The SWIRM domain of the human deubiquitinase MYSM1 posed the problem of recognizing a surface rich in carboxylates. The site ran along an acidic loop and onto neighboring helices, with isoleucines scattered among the charges. A nanobody binding there had to cover nonpolar atoms while leaving the acids either hydrated or suitably paired.

Target sequence: LKPPEQEIEIDRNIIQEEEKQAIPEFFEGRQAKTPERYLKIRNYILDQWEICKPKYLNKTSVRPGLKNCGDVNCIGRIHTYLELIGAINFGCEQAVYNR

Starting nanobody: QVQLVESGGGLVQAGGSLRLSCAASGRTSSISIMGWYRQAPGKQRELVAAITSNGRTKYGDFVKGRFTISRGNAKNTVYLQMNSLSVEDTAVYYCAAINGFYPRGEGYEPSAYNYWGQGTQVTVSS

Here is the predicted structure of the unmutated complex.
Amino acid sequence: LKPPEQEIEIDRNIIQEEEKQAIPEFFEGRQAKTPERYLKIRNYILDQWEICKPKYLNKTSVRPGLKNCGDVNCIGRIHTYLELIGAINFGCEQAVYNR
Amino acid sequence: QVQLVESGGGLVQAGGSLRLSCAASGRTSSISIMGWYRQAPGKQRELVAAITSNGRTKYGDFVKGRFTISRGNAKNTVYLQMNSLSVEDTAVYYCAAINGFYPRGEGYEPSAYNYWGQGTQVTVSS
Repeated sequence: LKPPEQEIEIDRNIIQEEEKQAIPEFFEGRQAKTPERYLKIRNYILDQWEICKPKYLNKTSVRPGLKNCGDVNCIGRIHTYLELIGAINFGCEQAVYNR
Repeated sequence: QVQLVESGGGLVQAGGSLRLSCAASGRTSSISIMGWYRQAPGKQRELVAAITSNGRTKYGDFVKGRFTISRGNAKNTVYLQMNSLSVEDTAVYYCAAINGFYPRGEGYEPSAYNYWGQGTQVTVSS
């Protein structure tokens, strides 16, 4: 894993093709995993990072606010993806790419 | 792919106004920023104005309130209203777009843009 070169910002109204390729289960027509659900989860995690930065935003911190949004494993996959691309936890020692 | 076509450039007297247009076509639903850059002879390309999909704007320091960027109804078109033009504004003006994520606080560097138009010449005479 290589660290992101810089912190990025994501337009809250847009789901990029890269996101769909990384987390495809929300874009395959499944009843409980819809693009709208992905957007809700992603934007909540982004909001939490804005609140807690520069402190590391861990997966367990975001789960209570998303308890009715899907299983904890897909929330965790989205969190990991956002961290990998530099949208959250940029510069934190605990980031997944520093292990 | 995204293609950008500029229009509206030309010759104008100092103190005058021009309105530039840029139309985007192709895979435009993922465009996060559109903007205008200019390049005068012997200078590097510099930010004139940029606008995000949610309407946030940024202007180059030299603009000083004289130019306004806006989006058209379809959101695939941006306009640059240029007022109070001076000879220092003479340059080729380029439309540019980011189709993807952008660097926080630095999404206005020319290197961040994936797509560029051919440019339109603006010449301000005294």

All structures and changes in binding were computed predictions, not measurements. Residues were numbered sequentially along each chain, without an antibody scheme.

In the starting model, the binder's CDR3 lay along the target loop, with Y102 and R104 forming backbone-to-backbone hydrogen bonds to target E9 and E7. Binder F101 nestled among target I8, I10, Q16, E18, E19 and I85. Binder R27, R56 and R104 formed salt bridges with target E17, E9 and E50, respectively. This design was the first lead, and each variant was made from the lead of the moment.

## Variant 1: CDR1 and CDR2

When S29->M, S30->T and R56->Y were introduced, predicted binding held steady. Binder M29 only grazed target I14, as serine had, while T30 kept the backbone hydrogen bond to target Q16 and added packing against I14. Y56 lost the salt bridge to target E9, but binder R104 gained one, which may have compensated.

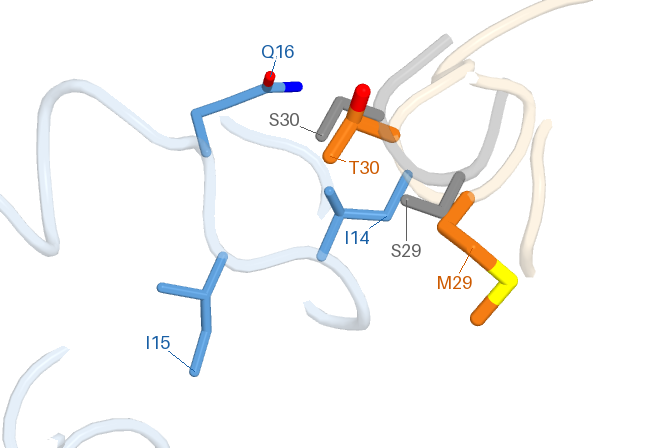
S30->T and S29->M near target I14, I15 and Q16, with old side chains gray, new ones orange and target residues blue. The close-ups each come from a single predicted structure, whose polar contacts are dashed; a bond that most other predictions lack is treated as absent in the text.

## Variant 2: Isoleucine at 103

With P103->I in place, the binder matched the current lead in predicted affinity. Isoleucine rested against target Q6 as proline had, and binder N54 gained contact with target N13. The constraint of the proline ring appeared dispensable.

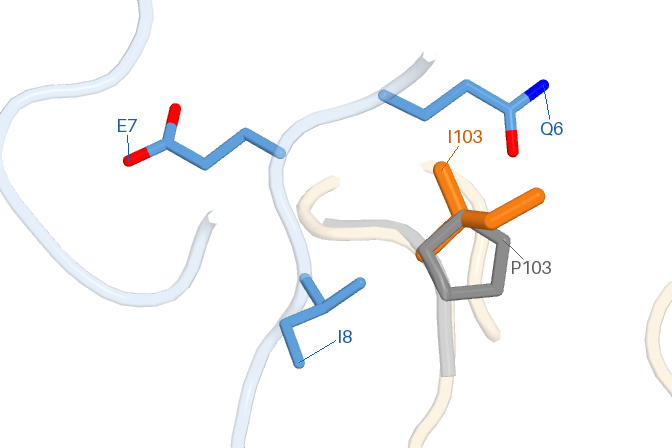
P103->I beside target Q6, E7 and I8.

## Variant 3: Positions 54, 99 and 103

Modelled affinity after N54->G, N99->D and P103->I was unchanged. Binder position 54 remained at the fringe of target D11 and N13, and position 99 at the fringe of Q16. I103 kept the packing on target Q6, and a new contact between binder S32 and target D11 brought no evident benefit.

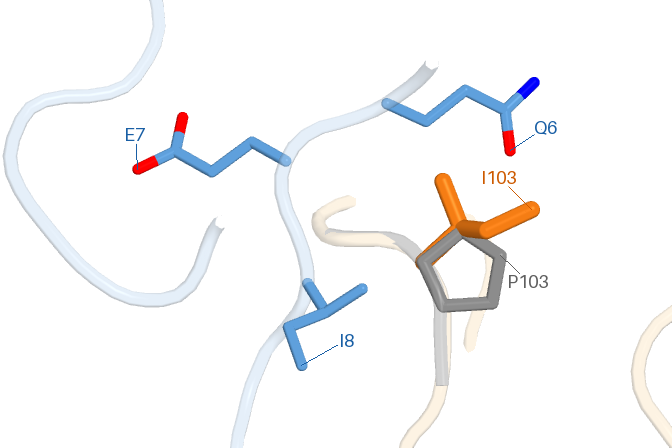
P103->I in this variant, with target Q6, E7 and I8.

## Variant 4: Threonine at 103

Swapped into the current lead, P103->T did not alter predicted binding. Threonine retained the packing against target Q6 and added a hydrogen bond to it, while binder N54 and Y102 gained hydrogen bonds to target D11. Such bonds replace bonds to water, which may explain the lack of a net gain.

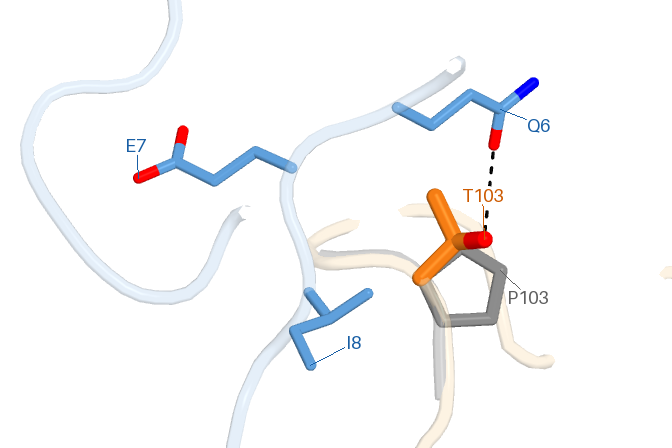
P103->T next to target Q6, E7 and I8.

## Variant 5: Positions 32, 99 and 103

Under S32->L, N99->D and P103->V, predicted binding was far worse. The original residues had lightly touched the target loop or, for P103, packed against its Q6, but the variant could not be placed reliably. D99 and other branched residues at 103 had been tolerated, so suspicion fell on leucine crowding target D11, I14 and Q16, although it was never tested alone.

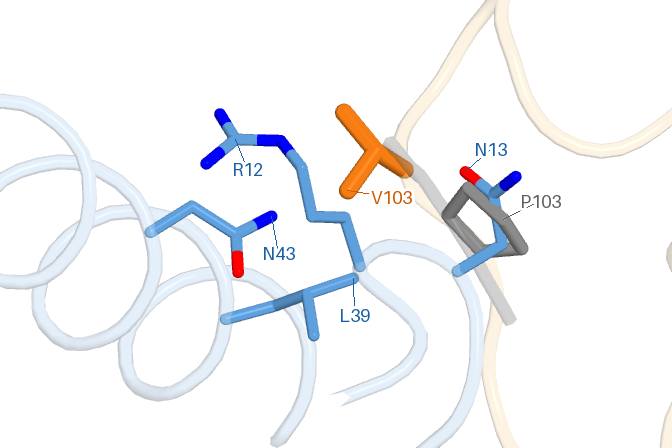
P103->V with target R12, N13, L39 and N43, the old binder laid onto the new pose.

## Variant 6: Asparagine at 103

When P103->N was introduced, computed binding held steady. Like threonine, asparagine preserved the packing on target Q6 and hydrogen-bonded to it, and binder S53 and N54 made further contacts with target D11. Again, additional polar contacts gave no predicted advantage.

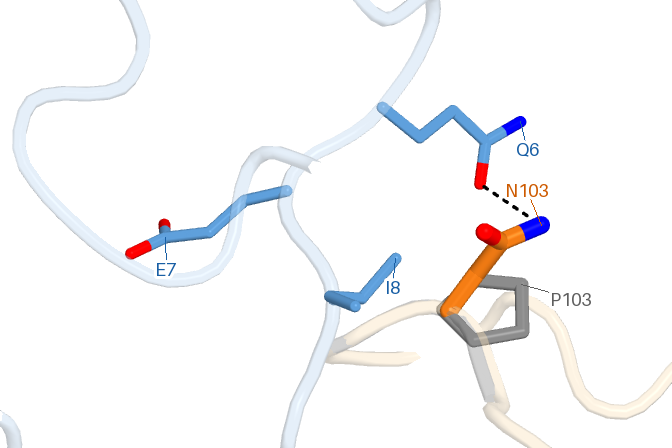
P103->N alongside target Q6, E7 and I8.

## Variant 7: Proline at 104

With R104->P in place, the binder was predicted to underperform the current lead. Arginine had paired with the backbone of target E7 and bridged to E50, whereas the variant had no dependable pose. Proline lacks both a backbone NH and a positive charge, and either loss could have mattered.

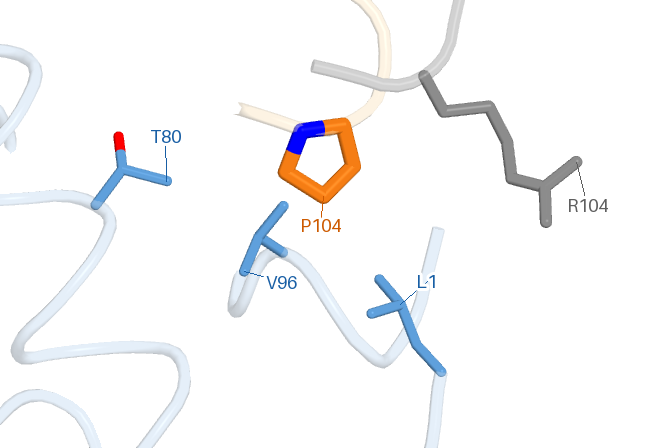
R104->P with target L1, T80 and V96, the old binder superimposed on the new pose.

## Variant 8: Isoleucine at 29

Predicted affinity after S29->I was reduced. Serine had only brushed target I14, and the new binding geometry was uncertain, so the contacts did not explain the decline. Size alone seemed an unlikely cause, since methionine had been tolerated here in variant 1.

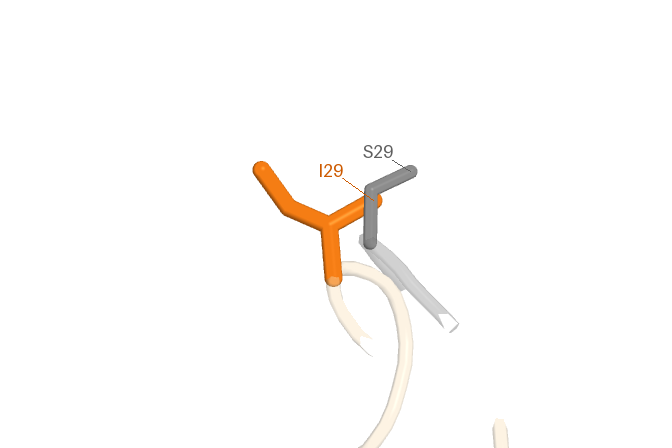
S29->I, with no target residue close enough to be drawn.

## Variant 9: Three serines

Swapped into the current lead, S29->Y, S32->K and S53->G probably impaired predicted binding. Binder S53 had hydrogen-bonded to target D11, and the other two serines had skimmed the target loop. No reliable pose emerged to distinguish the loss of that bond from the added bulk in CDR1.

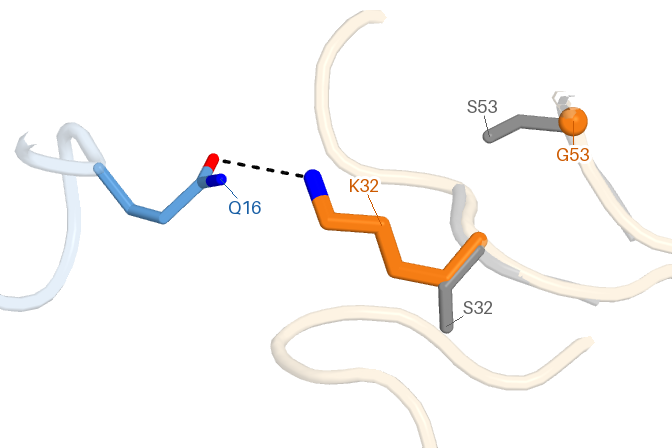
S32->K and S53->G with target Q16, the old binder overlaid on the new pose.

## Variant 10: Positions 101, 103 and 104

Under F101->M, P103->Y and R104->N, modelled binding was far worse, and no trustworthy arrangement was found. The binder gave up both the aromatic ring lying among the target's isoleucines and the charge paired with target E50. Either loss was a plausible cause, though a bulky tyrosine beside target Q6 could also have contributed.

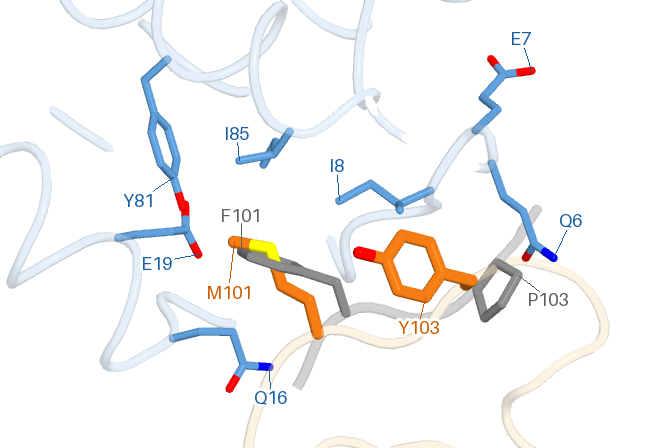
F101->M and P103->Y with target Q6, I8, Q16, E19, Y81 and I85.

## Variant 11: Positions 53, 100 and 102

When S53->K, G100->N and Y102->A were introduced, predicted binding declined. The original residues had hydrogen-bonded to target D11, Q16 and E9, respectively, and their replacements could not be located with confidence. Alanine can still pair through its backbone, so lost aromatic packing, or crowding at the two formerly small residues, may have been responsible.

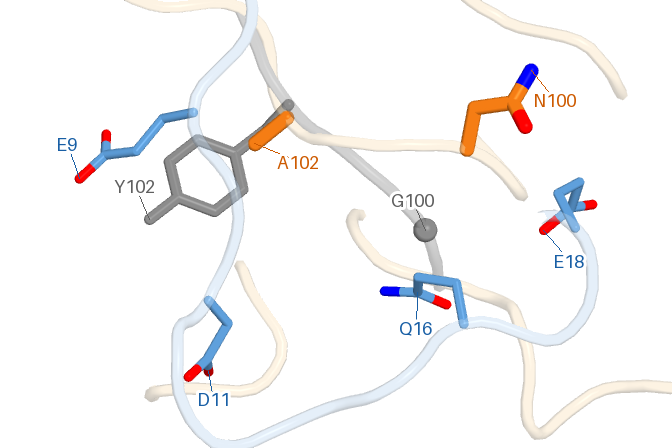
Y102->A and G100->N with target E9, D11, Q16 and E18.

## Variant 12: Methionine at 104

With R104->M in place, the binder fell below the current lead in predicted affinity and lacked a well-defined pose. Methionine retained a backbone NH and a long side chain for target E7 but had no charge to offer E50. Together with the proline result, this suggested that arginine's charged group mattered, despite its proximity to the like-charged target K53.

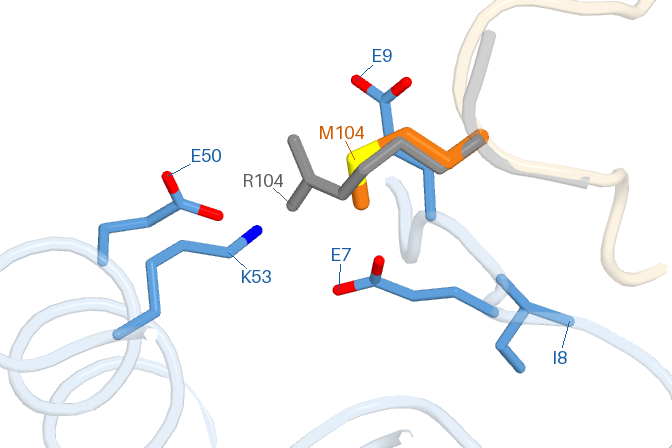
R104->M with target E7, I8, E9, E50 and K53.

## Variant 13: Positions 54, 102 and 103

Predicted affinity after N54->T, Y102->W and P103->I was improved, and all three were carried forward as the current lead. Tyrosine had packed only on target E9. Tryptophan kept the backbone pairing, added a hydrogen bond to E9 and spread across target E9, I10 and D11. Binder I103 still lay against target Q6, and T54 merely grazed target N13. Elsewhere, binder S32 gained packing on target D11, and R104 a salt bridge to target E9.

The broader indole ring was the likeliest source of the gain, since I103 alone had been neutral, but no variant isolated it.

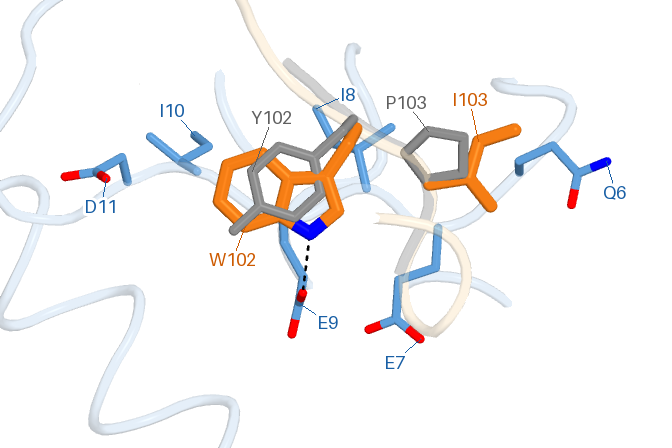
Y102->W and P103->I along target Q6 through D11.

## Variant 14: Positions 31, 100 and 101

Swapped into the current lead, I31->Y, G100->Q and F101->K severely impaired predicted binding and left the pose unresolved. Binder I31 and G100 had made only marginal contact in this lead, whereas F101 had packed extensively. Lysine might have suited target E18 and E19, but was presumably a poor partner for I8, I10 and I85. The added bulk at 31 and 100 may have shared the blame.

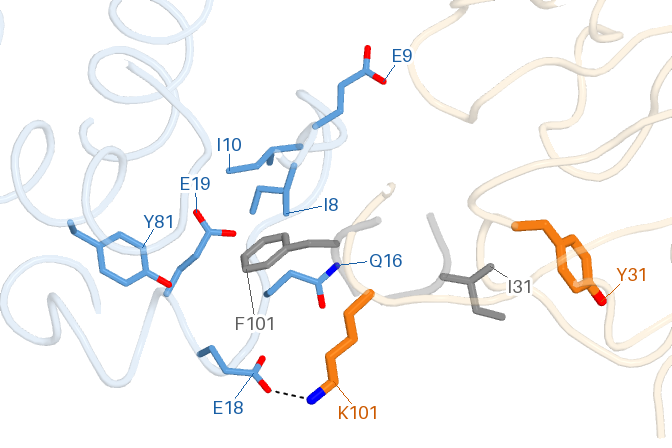
F101->K and I31->Y with target I8, I10, Q16, E18, E19 and Y81.

## Variant 15: Positions 54, 101 and 103

Under T54->I, F101->A and I103->T, computed binding was far worse, with no credible placement on the target. Binder T54 had scarcely reached target N13, and threonine had earlier been tolerated beside target Q6. The most economical inference was that alanine's methyl group could not cover the patch occupied by phenylalanine.

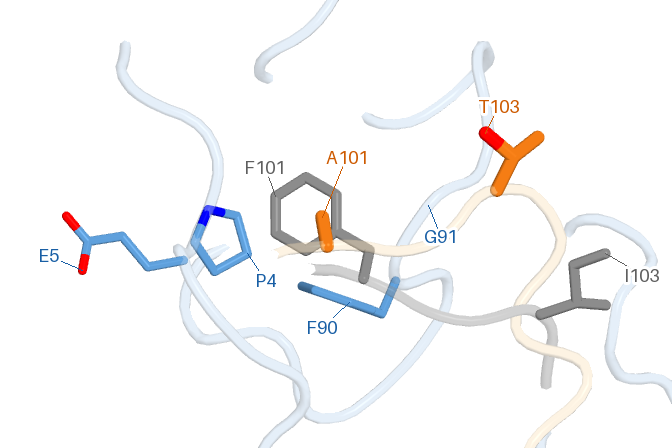
F101->A and I103->T with target P4, E5, F90 and G91, the old binder laid onto the new pose.

## Variant 16: Positions 30, 54 and 102

When S30->I, T54->Q and W102->K were introduced, predicted binding held steady, and the lead was retained. Lysine kept the backbone pairing with target E9 but lost tryptophan's other contacts, while Q54 stayed peripheral. Binder I30 preserved its backbone bond to target Q16 and, along with N99, packed against that residue. Binder R27 gained packing on target E17, and S32 switched its hydrogen bond from target Q16 to D11. These adjustments, or lysine's charge near an acidic loop, may have offset the missing ring.

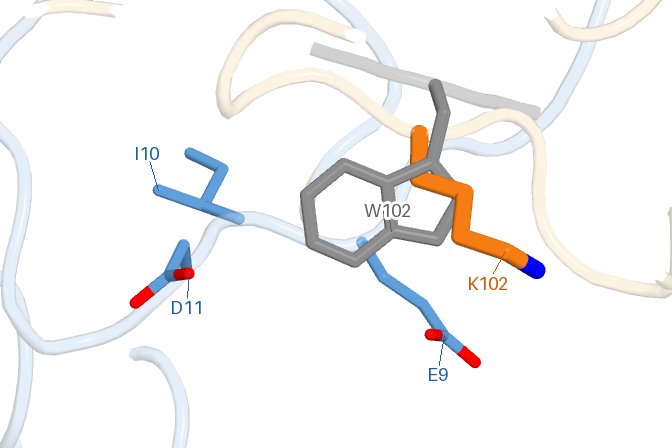
W102->K beside target E9, I10 and D11.

## Variant 17: Positions 30, 100 and 101

With S30->H, G100->S and F101->S in place, the binder was predicted to fall far short of the current lead. All three original residues had touched target Q16, but the new contacts could not be assigned reliably. A small polar serine seemed ill suited to replace phenylalanine against the target's isoleucines, although the accompanying substitutions again prevented a firm attribution.

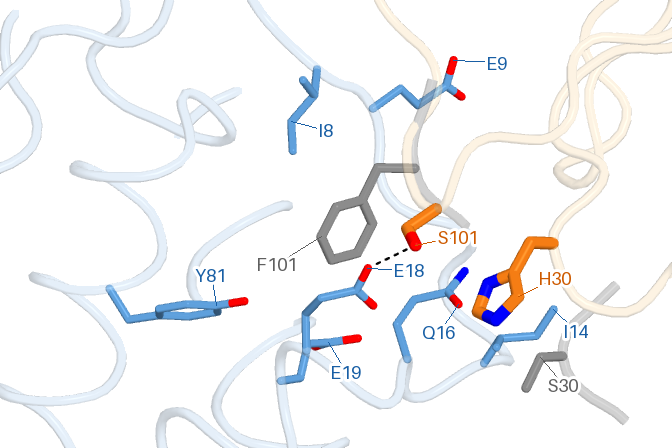
F101->S and S30->H with target I8, I14, Q16, E18, E19 and Y81.

## Variant 18: Arginine at 106

Modelled affinity after E106->R was improved, and the substitution joined the current lead. Glutamate had made no persistent contact, and arginine only brushed target Q6, so direct contacts did not account for the gain. Reversing a negative charge may have made CDR3 more attractive to the acidic site at longer range.

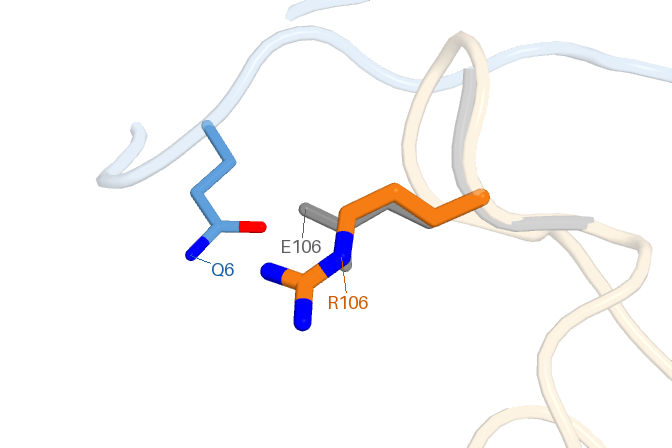
E106->R near target Q6.

## Variant 19: Glutamate at 99

Swapped into the current lead, N99->E slightly boosted predicted binding and was kept. Asparagine had grazed target Q16, whereas glutamate made no lasting contact. Target E9 regained its salt bridge with binder R56 and lost the extra hydrogen bond from W102. Any benefit therefore seemed indirect, and simple charge complementarity did not explain it.

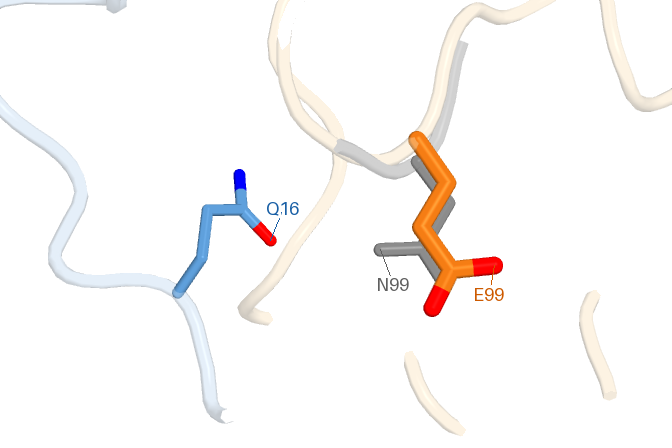
N99->E with target Q16.

## The resulting design

Variant 19 was the best overall, with predicted binding far better than that of the starting nanobody and an interface modelled with moderate confidence. It carried N54->T, N99->E, Y102->W, P103->I and E106->R.

Final sequence: QVQLVESGGGLVQAGGSLRLSCAASGRTSSISIMGWYRQAPGKQRELVAAITSTGRTKYGDFVKGRFTISRGNAKNTVYLQMNSLSVEDTAVYYCAAIEGFWIRGRGYEPSAYNYWGQGTQVTVSS

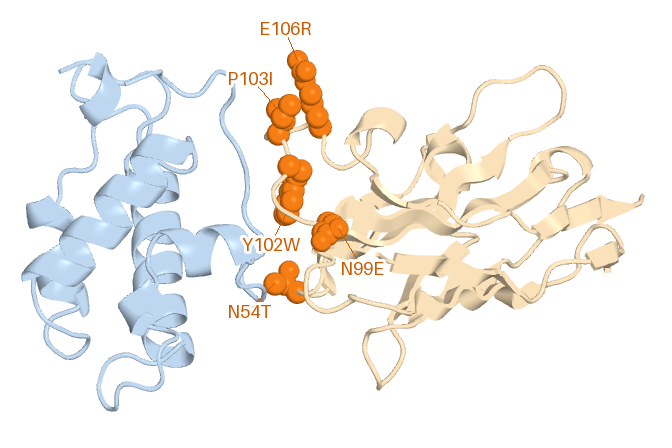
The whole final complex, with the target pale blue, the binder pale orange and side chains that differ from the start as orange spheres.

## What the target favored

The predictions favored a CDR3 that paired its backbone with target E7 and E9, supported by two side chains. Binder F101 supplied an aromatic ring to the patch around target I8, I10 and I85, and R104 supplied a long cation that, in the final model, bridged to target E7 and E50. Around them, binder S30 and S32 hydrogen-bonded to target Q16, S53 to target D11 and N13, and the replaceable R56 paired with target E9.

Tryptophan at binder position 102 belonged to the best combination, though lysine was tolerated alongside other changes. Arginine was preferred to glutamate at 106, and glutamate slightly to asparagine at 99. Position 103 accepted proline, isoleucine, threonine or asparagine, with no reward for extra hydrogen bonds.

The predictions argued against removing the charge at 104, placing isoleucine at 29 and, less certainly, enlarging S32. Above all, they favored keeping F101: although it was never changed alone, every variant that lacked it was predicted to bind far worse.